The target is a bacterial peptidyl-prolyl cis-trans isomerase.

Target sequence: MSTISDVSSKAFTQNPYNQGIKNAAEGKKFLEENKHKSEVETTESGLQYKVIKKGSGRNPKASDEVEVHYRGTLLNGQEFDSSYQRNKSTTFKLDQVIAGWTEGLQKMSKGSKFEFYIPPELAYGKMGTMGKIGPNATLIFEVELLDIKH

Starting nanobody, numbered sequentially along the chain: QVQLVESGGGLAQAGGSLRLSCAASGRSLDEFDMAWFRQPPGKEREFVAAGSSDGDSTYYADSVKGRFTISRDNAKNTVYLQMNSLKPEDTAVYYCAAKIILSPLGPEDFHYWGQGTQVTVSS

The predicted pose of the binder on its target:
Amino acid sequence: MSTISDVSSKAFTQNPYNQGIKNAAEGKKFLEENKHKSEVETTESGLQYKVIKKGSGRNPKASDEVEVHYRGTLLNGQEFDSSYQRNKSTTFKLDQVIAGWTEGLQKMSKGSKFEFYIPPELAYGKMGTMGKIGPNATLIFEVELLDIKH
Amino acid sequence: QVQLVESGGGLAQAGGSLRLSCAASGRSLDEFDMAWFRQPPGKEREFVAAGSSDGDSTYYADSVKGRFTISRDNAKNTVYLQMNSLKPEDTAVYYCAAKIILSPLGPEDFHYWGQGTQVTVSS
């Protein structure tokens, strides 16, 4: 009863078990349709992405720090996080973030902007977060790579 | 790197109140999910309360629900634990903890920890 999924009867307006089933079904459908779009690439892990703006130079490695602007939304368009809303870029150690980011940002060069479509296995899985990200949620991130810091 | 420093602990009477503060430096608190843990004498550290980085979601251990409130003030880069209706069982070292918002860690796993502040509740 100590996991987020186990706290299902209180903090959420809906039963989190049922929300997880709904999220999984909606995410699977979205990703299946999205992978067939001509601008979308799908990797072996199941990560999908679209290049919005090309950059130049080297890509980061997993051991690097990256400075980004980013926006994260659920499939229904609800924003759960944004560095733009904070008016401040954010720096991450690329090996300390969710797997979809670790893999995805290594495909970006400085100055580029990608849109990522991240299945729950590469994000927060069955547990979700304490915040707005429920169980089995597929996430959409818009990420602008501003700098690579070694 | 974020450094967390707890304050506001001390001696309280049963039924009294205390407010703990956790001041962060080095990075903005809006980049983290925040939590309070406590370690009672001779026992394992246990979860007390957590709050998401956007402030929209809070969680409490059953033993403190209705008595304790986690809150944050991002302008002061500080998270608080308001402790009301204190009981002798609340006696513990209280720790502030922070987790990076894009981290794959589980719900009760945290990256950064403060040094702790002692709370002692006498009957």

All structures and binding outcomes described here are computed, not measured.

The first candidate puts leucine in place of Pro107 in the binder's CDR3, and it is predicted to perform far worse than the parent sequence. Proline rests against target Met127, whereas the leucine form cannot be placed reliably. In this setting, the loop may depend on proline's rigidity.

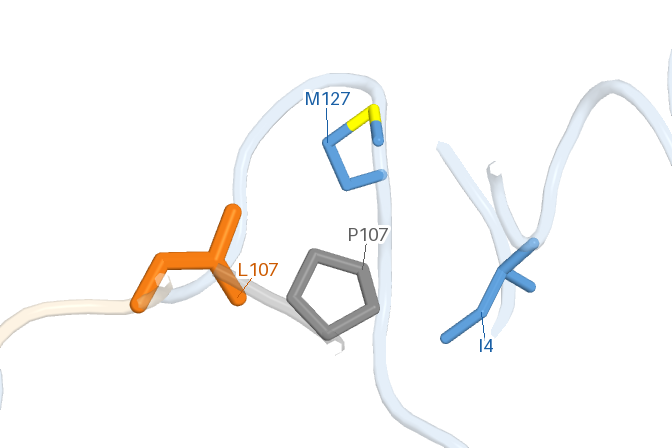
Leucine in place of Pro107, overlaid on the parent pose near Ile4 and Met127, with the old side chain gray, the new one orange and target residues blue. In every panel, a dashed line is a polar contact in that particular model; a bond that most other predictions lack is treated as absent in the text.

With threonine in place of Asp54, asparagine in place of Tyr59 and isoleucine in place of Leu102, the predicted outcome is a large loss of binding. In the parent's CDR2, Asp54 forms a salt bridge with target Lys132, and Tyr59 both packs against target Met130 and hydrogen-bonds to its backbone. CDR3's Leu102 nestles among target Phe92, Val97, Trp101 and Phe141. Losing the charge, losing the ring or reshaping the leucine could each explain why no clear pose emerges.

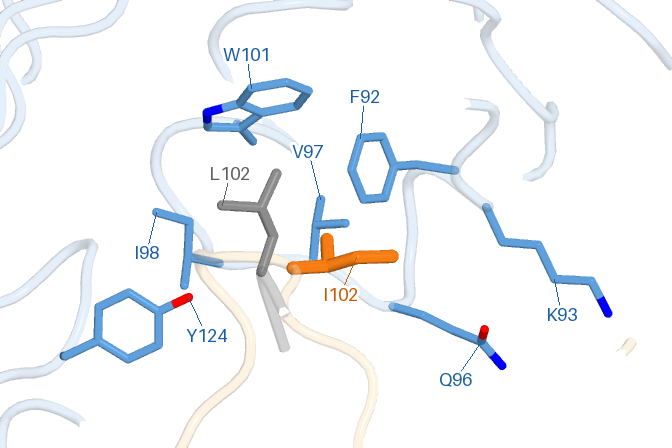
Isoleucine in place of Leu102, overlaid near target Phe92, Val97, Ile98 and Trp101.

A candidate with valine in place of Ser28, aspartate in place of Glu31 and valine in place of Ser57 is predicted to underperform the parent sequence. The original residues only graze the target, the CDR1 pair near Lys88 and CDR2's Ser57 near Met130 and Gly131. Such light contacts do not explain the decline or the uncertain placement.

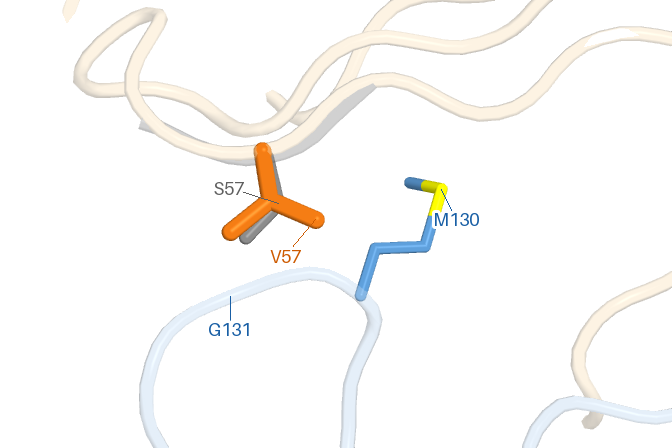
Valine in place of Ser57, overlaid near target Met130 and Gly131.

The variant with arginine in place of Glu31, lysine in place of Ala50 and leucine in place of Ser52 probably binds far worse, by prediction, and its pose is unresolved. The binder's small Ala50 and Ser52 sit against target Met130, where longer side chains may not fit. Arginine could also be repelled by target Lys88.

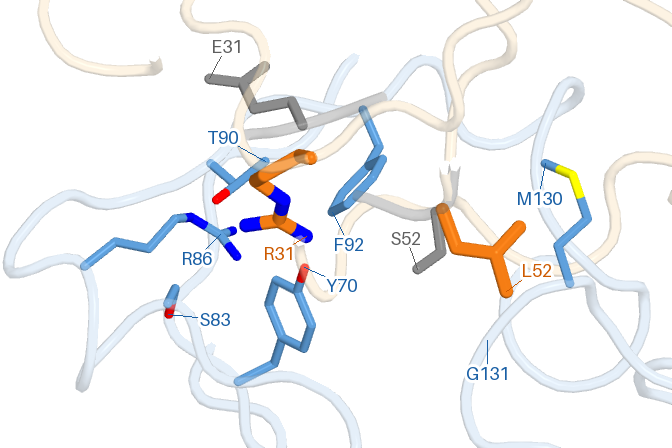
Arginine in place of Glu31 and leucine in place of Ser52, overlaid near target Arg86, Thr90 and Met130.

Lysine in place of Arg27, arginine in place of Pro104 and leucine in place of Pro107 together make predicted binding stronger. Pro104 offered only nonpolar contact with target Val97 and Ile98. Arg104 lies along target Gln96 and Val97 and hydrogen-bonds to Thr102 and the backbone from Asp95 to Val97, a surface suited to a long hydrogen-bond donor. Lys27 bonds to the backbone of target Thr91, which Arg27 only brushed, and Leu107 touches target Met127 and Thr129. Since Leu107 alone was unfavorable, its companions seem to compensate for it or change its setting. This candidate becomes the parent sequence.

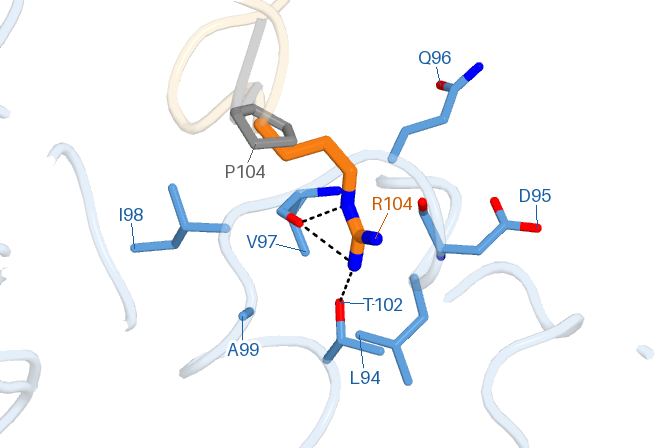
Arginine in place of Pro104, beside target Asp95, Gln96, Val97 and Thr102.

The candidate with threonine in place of Ser28, glutamine in place of Glu31, aspartate in place of Glu108 and serine in place of Tyr112 looks, in the model, like a better binder than its parent. Glu108 had no lasting contact, but the shorter Asp108 lies against target Thr3, Ile4 and Ser5 and hydrogen-bonds to the latter two. The binder's framework Phe47 also engages this N-terminal segment. Gln31 trades contact with target Arg86 and a salt bridge to Lys88 for packing against Thr90. Thr28 still skims target Lys88, while Ser112 gives up a faint contact with Gln96. The N-terminal contacts plausibly outweigh the losses, and all four substitutions carry forward.

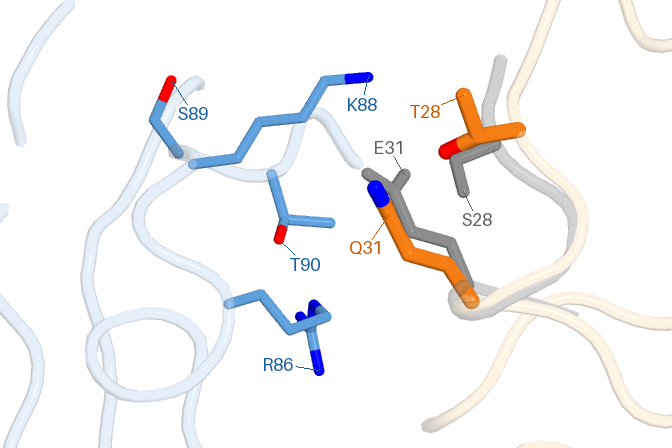
Glutamine in place of Glu31 and threonine in place of Ser28, near target Arg86, Lys88 and Thr90.

Against the target, the form with proline in place of Gly51, lysine in place of Asp56 and alanine in place of Ser103 is predicted to perform far worse than the parent sequence. No reliable pose is found. The binder's Asp56 pairs with target Lys132, so lysine may turn attraction into repulsion. Gly51 and Ser103 make only glancing contacts, although proline could distort CDR2.

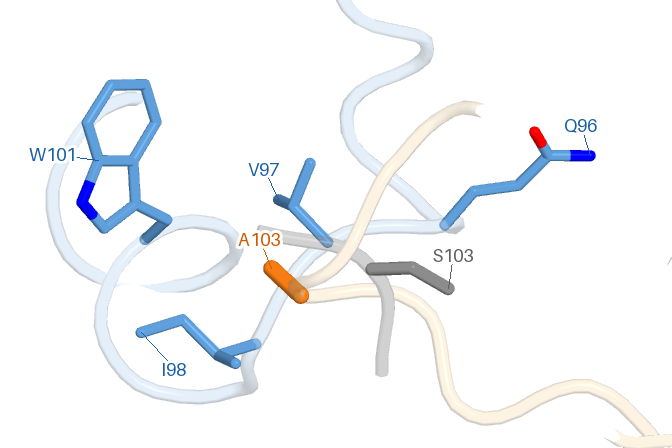
Alanine in place of Ser103, overlaid near target Gln96, Val97 and Ile98.

The computed outcome of tyrosine in place of Asp30, glutamate in place of Ile101, threonine in place of Asp108 and valine in place of Phe110 is a steep loss of binding, with placement uncertain. Asp30 only brushes target Arg86, but the other changes have more at stake. Glutamate brings charge to a hydrophobic contact with target Phe92, threonine removes the carboxylate at the target's N-terminus, and valine shrinks the side chain meeting target Ile4.

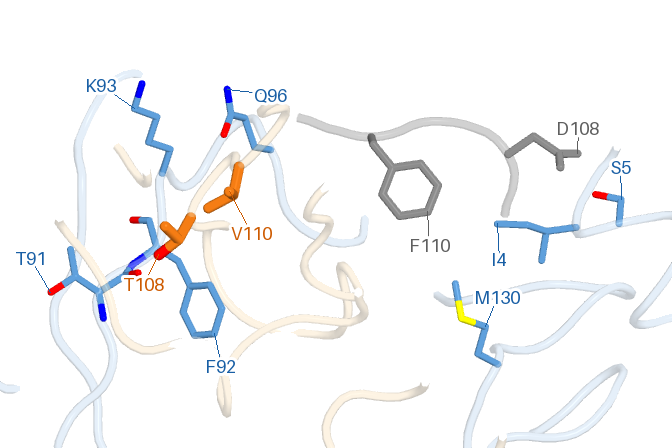
Threonine in place of Asp108 and valine in place of Phe110, overlaid near target Ile4, Ser5 and Met130.

A candidate carrying only threonine in place of Ser52 is predicted to outperform the parent sequence. Serine was by now only grazing target Met130 and Gly131, whereas threonine packs against Met130, suggesting that its extra methyl group fills a small gap. The binder's Tyr59 also shifts its hydrogen bond from the backbone of Met130 to that of Gly131. Thr52 is kept.

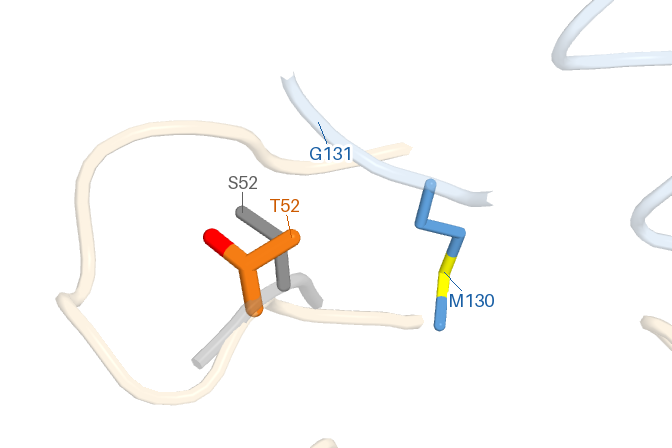
Threonine in place of Ser52, beside target Met130 and Gly131.

The variant with phenylalanine in place of Thr52, leucine in place of Ile101 and valine in place of Leu107 is expected to bind far worse, and it cannot be positioned with confidence. Like the earlier leucine at position 52, phenylalanine may crowd target Met130. The other substitutions stay hydrophobic but could spoil the fit of Ile101 against target Phe92, and of Leu107 against target Ile4, Ser5 and Thr129.

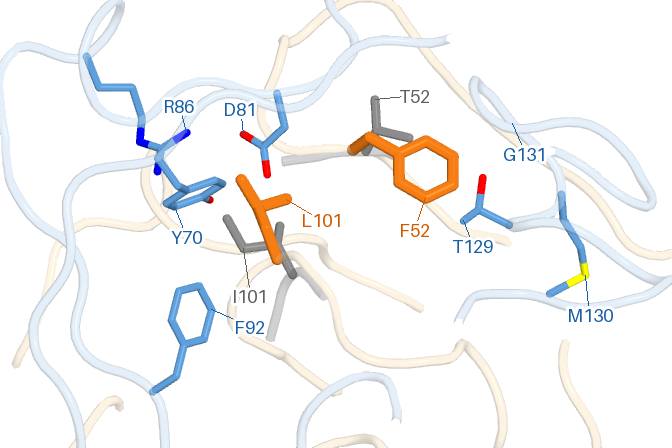
Leucine in place of Ile101 and phenylalanine in place of Thr52, overlaid near target Phe92 and Met130.

Methionine in place of Asp33, leucine in place of Arg104 and isoleucine in place of Leu107 make predicted binding much weaker and leave the pose in doubt. Leucine cannot supply Arg104's side-chain hydrogen bonds to the target. Methionine adds bulk where Asp33 meets target Met130, and isoleucine alters the shape presented to target Ile4 and Thr129.

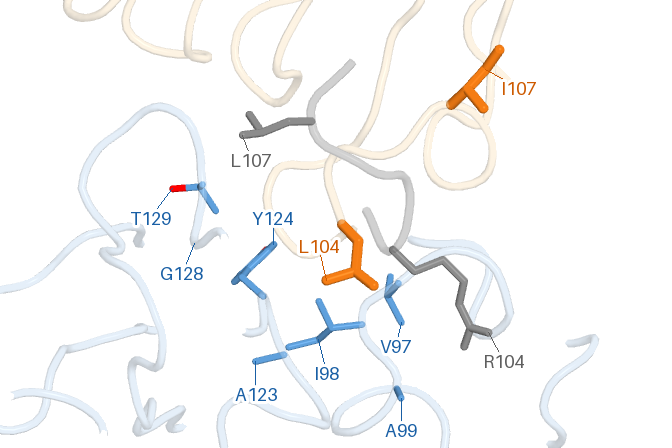
Leucine in place of Arg104 and isoleucine in place of Leu107, overlaid near target Val97, Ile98 and Thr129.

With asparagine in place of Ser57, glutamate in place of Tyr59 and phenylalanine in place of Arg104, the modelled candidate looks like a far worse binder than its parent. Its placement is unclear. Ser57 contributes little contact, but glutamate removes the ring that meets target Val7, Ser8 and Met130. Phenylalanine offers bulk at position 104 without arginine's hydrogen-bond donors.

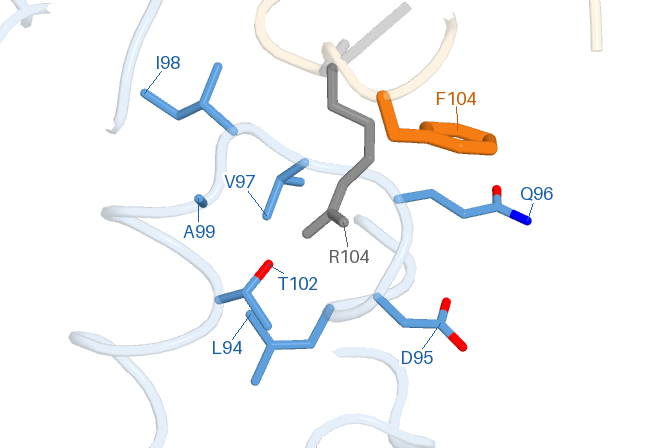
Phenylalanine in place of Arg104, overlaid near target Asp95, Gln96, Val97 and Thr102.

The form with glycine in place of Ile100, glycine in place of Leu105 and glutamate in place of Asp108 is predicted to perform far worse than the parent sequence. Gly100 loses the contact with target Phe92, while Gly105 just brushes target Tyr124. Glu108 lets go of the target's N-terminal segment, as does the binder's Phe47, and a new contact between Phe110 and target Met130 apparently cannot compensate. Glutamate also lacked stable contacts here earlier, so the length of the acidic side chain seems to matter.

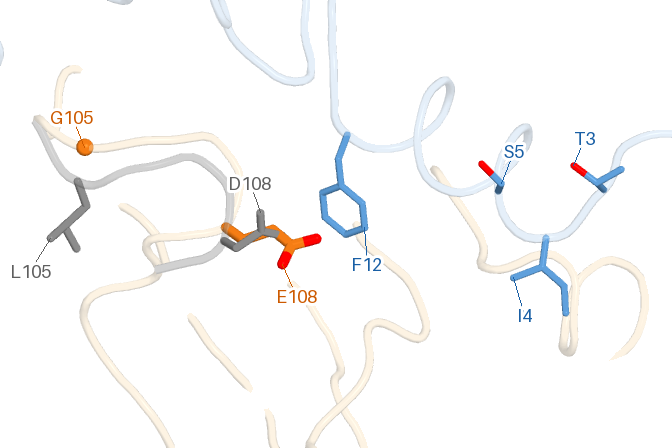
Glutamate in place of Asp108 and glycine in place of Leu105, with target Thr3, Ile4, Ser5 and Phe12.

For aspartate in place of Arg104, proline in place of Leu107 and serine in place of Asp108, the computed outcome is a large loss of binding, without a dependable pose. Asp104 would bring a short, negative side chain toward target Asp95 and the backbone oxygens that suit arginine. The other two changes may loosen the hold on target Ile4 and Ser5.

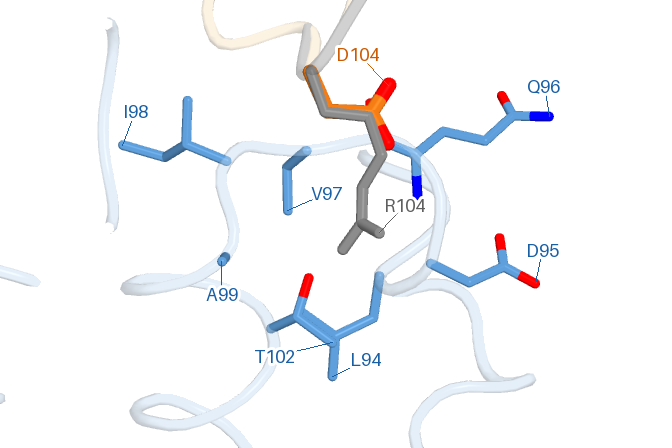
Aspartate in place of Arg104, overlaid near target Asp95, Gln96, Val97 and Thr102.

A candidate with arginine in place of Lys27, glutamate in place of Gln31 and proline in place of His111 is predicted to outperform the parent sequence. Lys27 had lost steady contact, and the restored arginine hydrogen-bonds to the backbone of target Thr91. Glu31 keeps the contact with target Thr90 and recovers the salt bridge to Lys88, against which the binder's Thr28 now packs. Pro111 drops a faint contact with target Gln96, and Phe47 loses a backbone hydrogen bond to target Ser2. The CDR1 contacts may explain the gain, though proline could also stiffen CDR3. All three substitutions are kept.

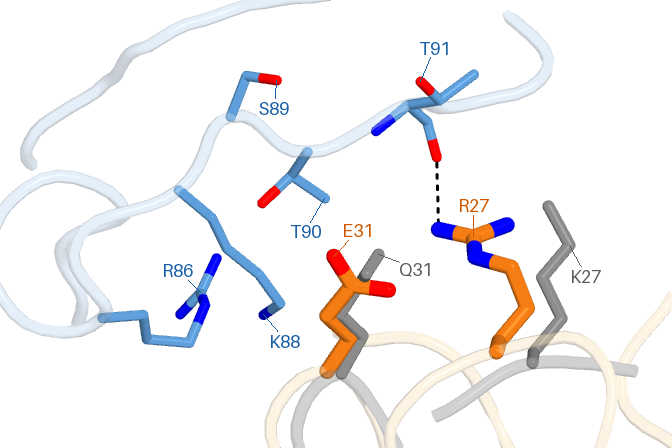
Glutamate in place of Gln31 and arginine in place of Lys27, near target Lys88, Thr90 and Thr91.

This candidate is the best overall, with a confidently modelled interface and far better predicted binding than the starting nanobody. It differs from the start by Thr28, Thr52, Arg104, Leu107, Asp108, Pro111 and Ser112.

Final sequence: QVQLVESGGGLAQAGGSLRLSCAASGRTLDEFDMAWFRQPPGKEREFVAAGTSDGDSTYYADSVKGRFTISRDNAKNTVYLQMNSLKPEDTAVYYCAAKIILSRLGLDDFPSWGQGTQVTVSS

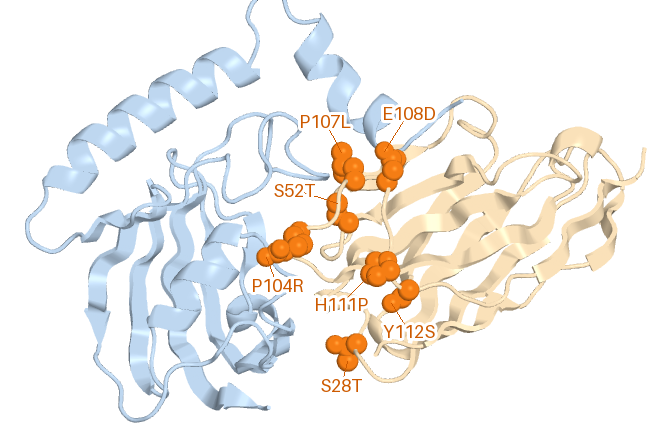
The final complex, with the target pale blue, the binder pale orange and side chains that differ from the start as orange spheres.

The predictions favor a hydrophobic center, with the binder's Ile100 and Ile101 against target Phe92, and Leu102 among target Tyr70, Phe92, Trp101 and Phe141. Beside it, they favor arginine at 104 to hydrogen-bond with the target's Asp95 to Val97 backbone and Thr102. The target's N-terminal segment suits a short acid at 108, supported by Phe47, Leu107 and Phe110. Target Met130 suits small residues at 50 and 52, with threonine preferred to serine at 52, and an aromatic ring at 59. At the edges, acids at 30 and 31 complement target Lys88, acids at 54 and 56 complement Lys132, and Arg27 reaches Thr91.

The predictions disfavor leucine at 107 on its own in the starting loop. They also argue against bulk near target Met130, positive charge facing the target's lysines, charge or glycine against Phe92, and nonpolar or acidic residues at 104, although these warnings come from combined substitutions whose individual effects remain uncertain.